Designing a miniprotein binder for bacterial YbeY

This site on the endoribonuclease YbeY mixes aromatic and aliphatic side chains with charged groups and exposed backbone. A binder has to cover the greasy parts while providing partners for the polar groups it shuts away from water.

The target sequence is: MAISIQNRKNKPRIATAKAKKIAQTICAALDSTDSDLSVVLADDATIHTLNLKWRGKDKETDVLSFSQREGDAFPAPSQAPMLGDVVISMDTAQRQAQKIGHSLEDEVARLLVHGVLHLLGHDHVQGGAQSRKMKAEEARILEILKRSAV

The 67-residue starting binder is: NEEEEEEEEEMSDAGRVINILAFNAILQALRRLGVPADELAATTRRVLATFTRRERSEIARAALVGN

All structures here are computed, as is every verdict on whether a change strengthens, weakens or preserves binding, and none is measured. The binder meets the target through its second helix, its fourth helix and the tail that follows. Each variant is made from the best design so far, the incumbent, and compared with it. Changes are always in the binder, and target residues are identified as such.

What does N24S + N67S do? It ranks far worse, with no reliable model of the complex. N24, in the second helix, hydrogen-bonds to target S38 and D85, while N67, at the tail's end, bonds to target T61 and the V63 backbone. Serine may be too short to reach these partners, but either change could be responsible.

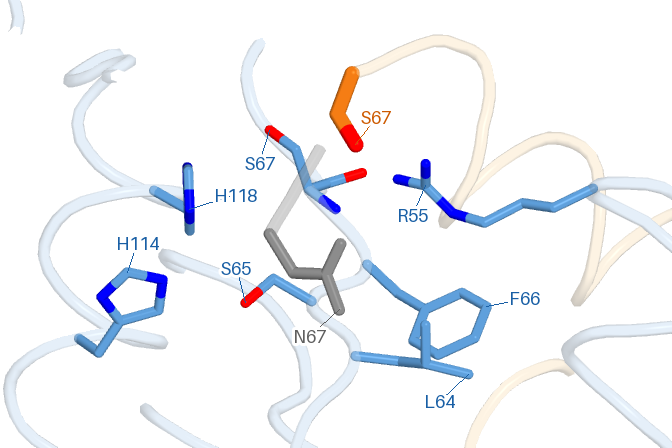
N67S overlaid on the incumbent's pose near target R55, L64, H114 and H118, with the old side chain gray, the new one orange and target residues blue. The close-ups each come from a single predicted structure, whose polar contacts are dashed; only those that persist from model to model count as bonds in the text.

How does D13T + A60V fare? The pair is predicted to be neutral and is not kept. In the second helix, threonine removes a negative charge near target D43 but makes little contact. In the fourth, valine keeps alanine's contact with target W54 and adds F66. Binder L21 meanwhile trades target W54 for V87, so gains and losses may cancel.

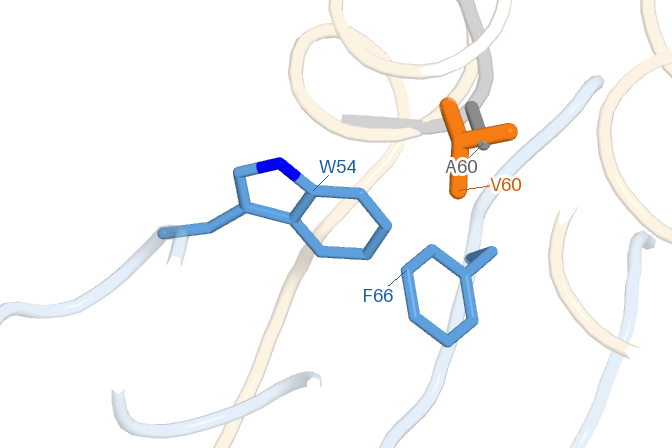
A60V beside target W54 and F66.

What happens with L21F + R31H? It is predicted to destabilize the complex severely, leaving no trustworthy pose. Both positions lie in the second helix, where L21 nestles against target W54, F66 and D85, and R31 forms a salt bridge with target D36. A rigid phenyl ring could crowd the first site, and the shorter, mostly uncharged histidine could give up the bridge.

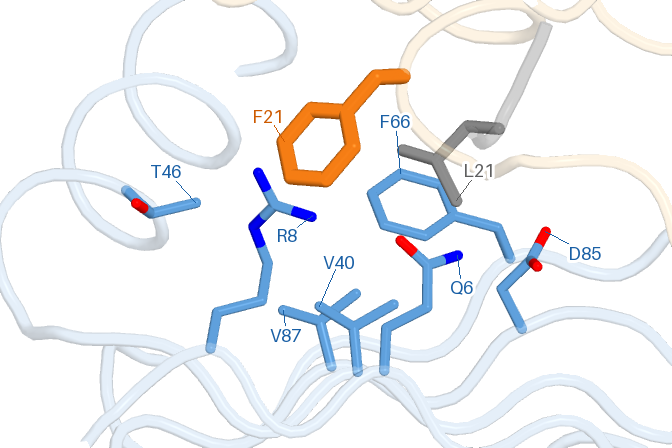
L21F among target V40, F66, D85 and V87.

What is the effect of N24K + A63Y? This variant ranks far worse and cannot be placed with confidence. Lysine lacks the compact amide with which N24 bonds to target S38 and D85. Tyrosine adds bulk in the fourth helix, where A63 lies against target F66 and pairs with the S67 backbone. The two effects cannot be separated.

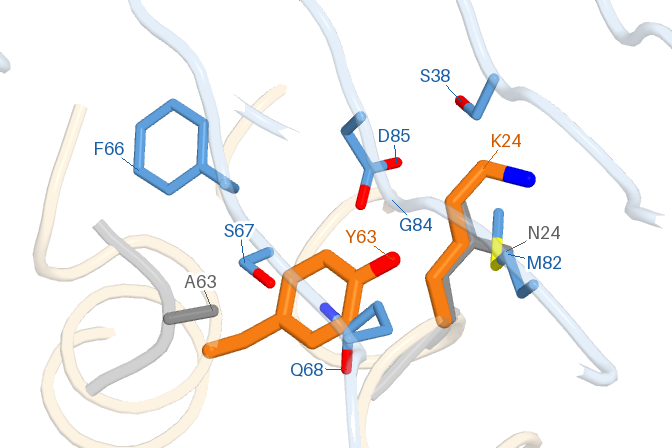
A63Y and N24K overlaid on the incumbent's pose near target S38, F66, S67 and D85.

Does A60H shift the ranking? It ranks about the same, so the incumbent stays. Histidine keeps the contact with target W54, adds F66 and hydrogen-bonds to Q68, but binder R32 loses its salt bridge to target E70. Position 60 seems to accept larger side chains without a net gain.

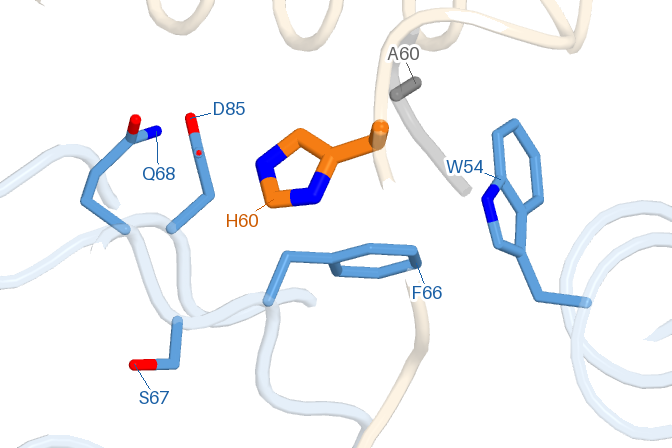
A60H near target W54, F66 and Q68.

What follows from A63H + N67K? The pair is predicted to stabilize the complex and becomes the incumbent. H63 retains alanine's contact with target F66 and its backbone pairing with S67, while adding contact with Q68 and another hydrogen bond to the S67 backbone. K67 gives up asparagine's hydrogen bonds and only grazes the target. The contacts suggest histidine as the source of the gain, though this variant does not isolate it.

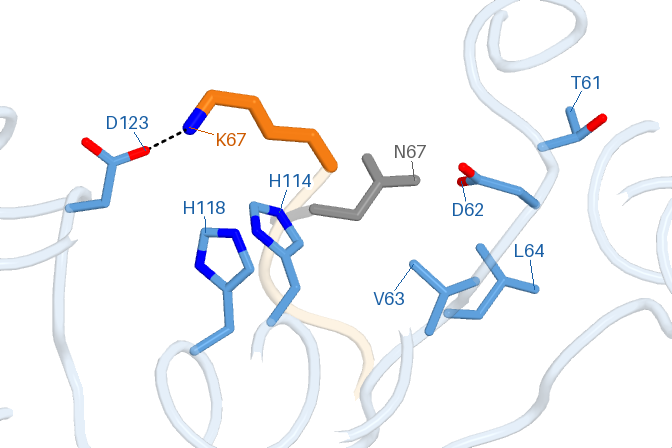
N67K near target T61, D62, V63 and H118.

How does I18K + L64F compare? It ranks worse and is dropped. In the second helix, I18 rests on target L50 and K53, whereas lysine touches T49 and L50. Putting a positive charge on this partly greasy surface, near a target lysine, may be costly. In the tail, phenylalanine meets the same target residues as leucine, L64 and F66, so those contacts say little about its share.

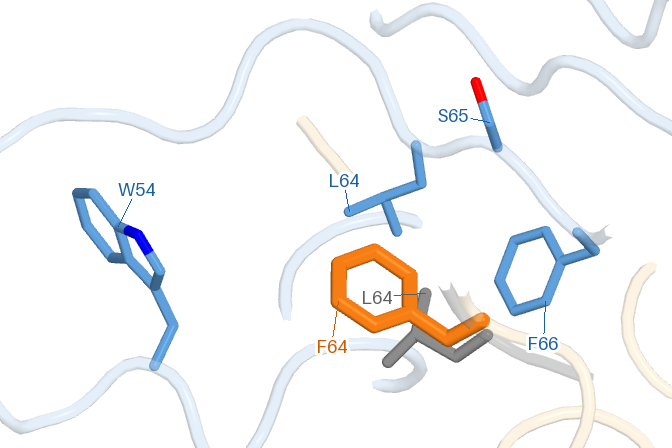
Binder L64F beside target W54, L64 and F66.

What does N24L + H63D bring? It is predicted to be strongly deleterious, and no dependable pose emerges. Leucine is close to asparagine in size but cannot hydrogen-bond to target S38 or D85. Aspartate replaces the ring lying on target F66 and Q68 with a charge. Every replacement of N24 so far has ranked poorly, though always alongside another change.

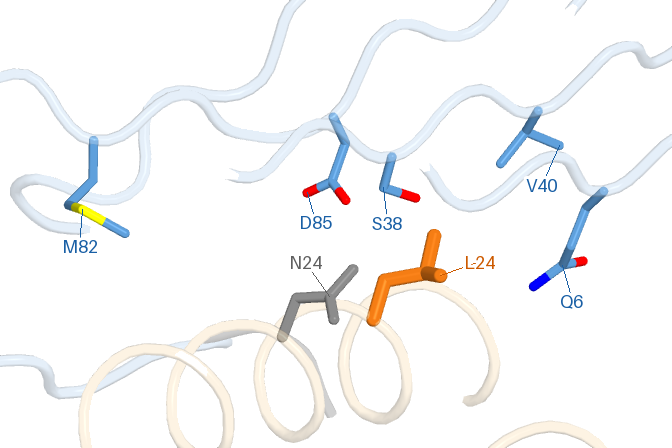
N24L near target S38, M82 and D85.

Where does K67R rank? It comes out level with the incumbent and is not adopted. Unlike the loosely engaged lysine, arginine lies against target V125, but it also brings its positive charge near target K59. The added contact and the repulsion may offset each other.

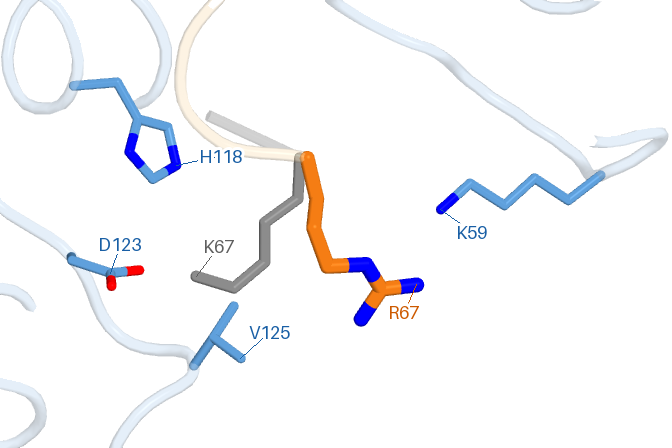
K67R near target K59, H118 and V125.

What comes of D13E? It is predicted to be beneficial and is carried forward. Aspartate sits near the like charge of target D43, whereas glutamate, one methylene longer, lies against target R8 and forms a salt bridge with it. Threonine also removed the repulsion, in a pair that was neutral, which suggests that reaching the opposite charge is what helps.

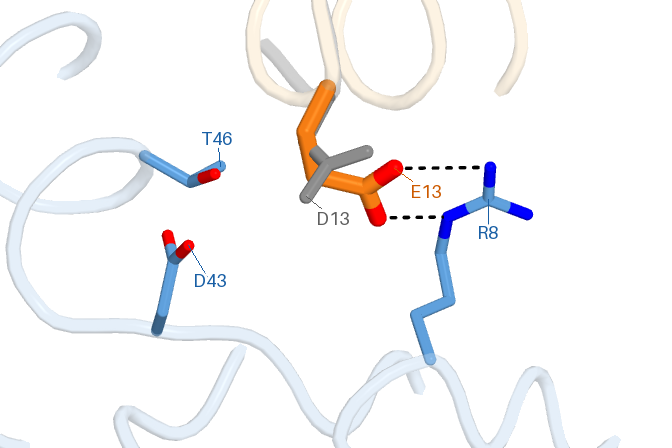
D13E with target R8, D43 and T46.

How does A14N + R31I turn out? The variant ranks far worse, and its binding mode is unresolved. A14, in the second helix, sits against target T46 and T49, where a larger polar group may not fit. In this incumbent, R31 hydrogen-bonds to the backbone of target A80, which an isoleucine side chain cannot do. Either could account for the drop.

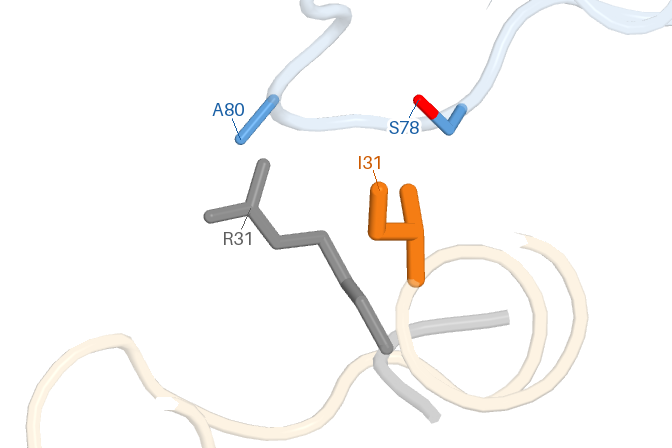
R31I overlaid on the incumbent's pose near target S78 and A80.

What is predicted for R31E + V65L? The complex is greatly destabilized, with no credible pose. Glutamate reverses the charge at position 31 and cannot donate arginine's hydrogen bond. In the tail, V65 pairs its backbone with target S65 and fits against S65, S67 and H118, an arrangement the longer leucine might disturb. As with the other replacements of R31, a second change clouds the cause.

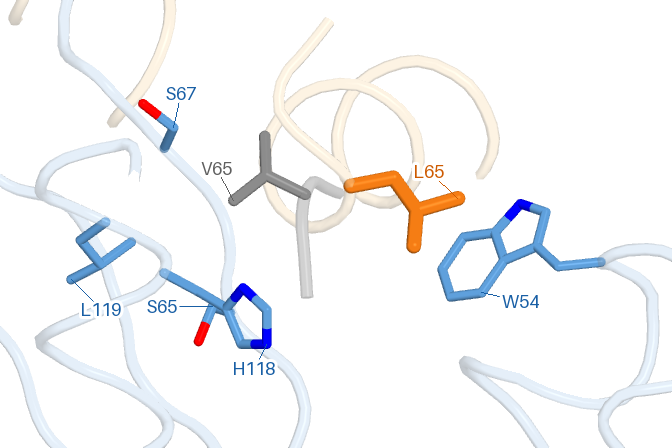
V65L overlaid on the incumbent's pose near target S65, S67 and H118.

What difference does R16K + Q28E make? It ranks better and takes over as the incumbent. Both changes are in the second helix. K16 still carries a positive charge near target R8 but no longer presses against it, which may ease repulsion. E28 keeps glutamine's contacts with target Q68 and M82 and adds P81. Elsewhere, binder S57 and V65 gain hydrogen bonds to target W54 and R55, respectively, while binder R32 loses its bridge to target E70. Neither change can be credited alone.

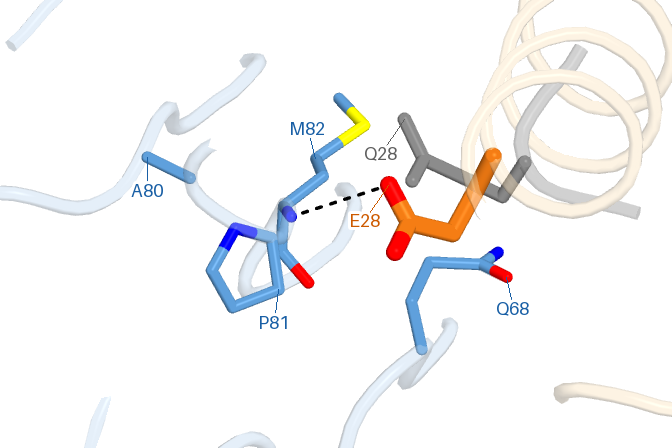
Q28E beside target Q68, P81 and M82.

How does A25Q affect the complex? It is predicted to be deleterious, so alanine stays. At this second-helix position, alanine merely brushes target Q68, and glutamine only skims F66 and Q68. Yet the binder loses R31's salt bridge to target D36, S57's hydrogen bond to target W54 and H63's packing on target Q68. The larger side chain may nudge its neighbors out of place.

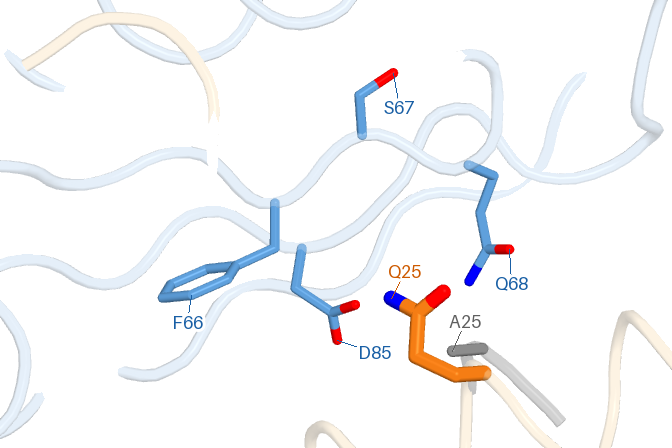
A25Q near target F66, Q68 and D85.

What results from H63K? It ranks worse, and histidine is retained. Lysine preserves the contact with target F66 and the backbone pairing with S67, but loses histidine's additional hydrogen bond to S67 and its interactions with Q68. A compact ring that both packs and hydrogen-bonds appears to suit this spot better than a flexible, charged chain.

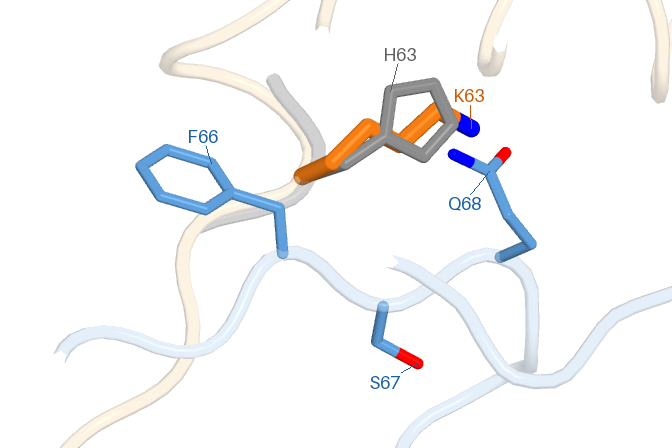
H63K beside target F66, S67 and Q68.

What does V65K do? It is predicted to destabilize the complex sharply, leaving no reliable pose, and is discarded. V65 hydrogen-bonds through its backbone to target R55 and S65 and lies against S65, S67, E70 and H118. Lysine has the same backbone groups, so the side chain is the likely problem. A short, branched residue may fit this space and favor the extended shape that pairing requires, consistent with the poor showing of the variant carrying V65L.

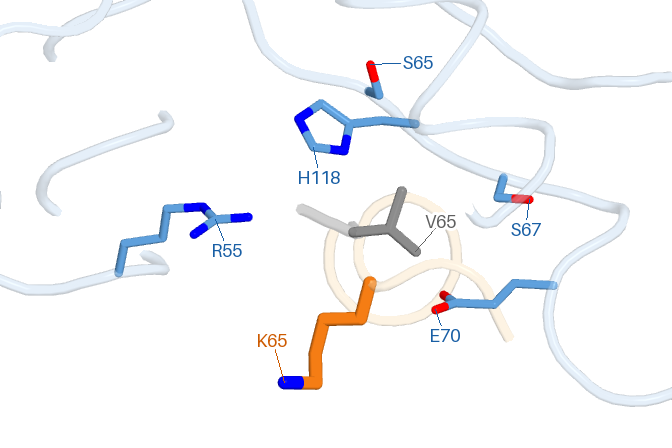
V65K overlaid on the incumbent's pose near target R55, S65, S67 and H118.

The best design overall carries D13E + R16K + Q28E + A63H + N67K. It ranks far better than the start, and its interface is predicted with confidence.

Its sequence is: NEEEEEEEEEMSEAGKVINILAFNAILEALRRLGVPADELAATTRRVLATFTRRERSEIARAHLVGK

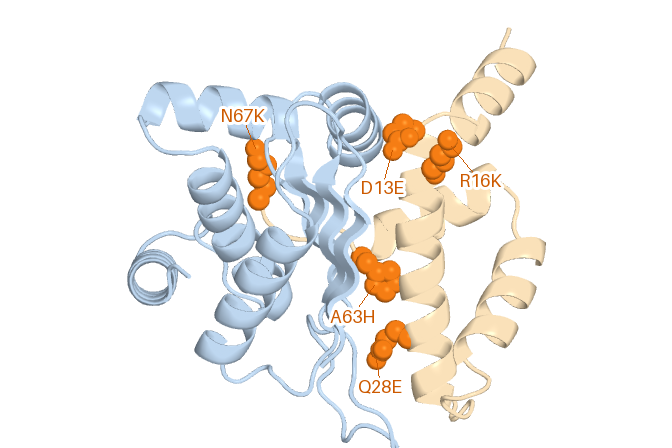
The final complex, with the target pale blue, the binder pale orange and the side chains that differ from the start as orange spheres.

The predictions favor a binder whose second helix lays nonpolar A14, V17, I18 and L21 across target V40, T46, L50, W54 and F66. Around that patch, they favor polar groups with the right reach: glutamate at 13 for target R8, asparagine at 24 for target S38 and D85, and arginine at 31 for target D36. The cases for keeping A14, I18, L21, N24 and R31, and for choosing K16 and E28, rest on paired changes and are less certain.

On the other side of the interface, they favor histidine at binder position 63, against target F66, S67 and Q68, and valine at 65, holding the tail along the target's strand. Positions 60 and 67 appear more tolerant. The predictions argue against lysine at 63 or 65 and glutamine in place of the small A25, and more tentatively against charge at 18 or extra bulk at 14 and 21.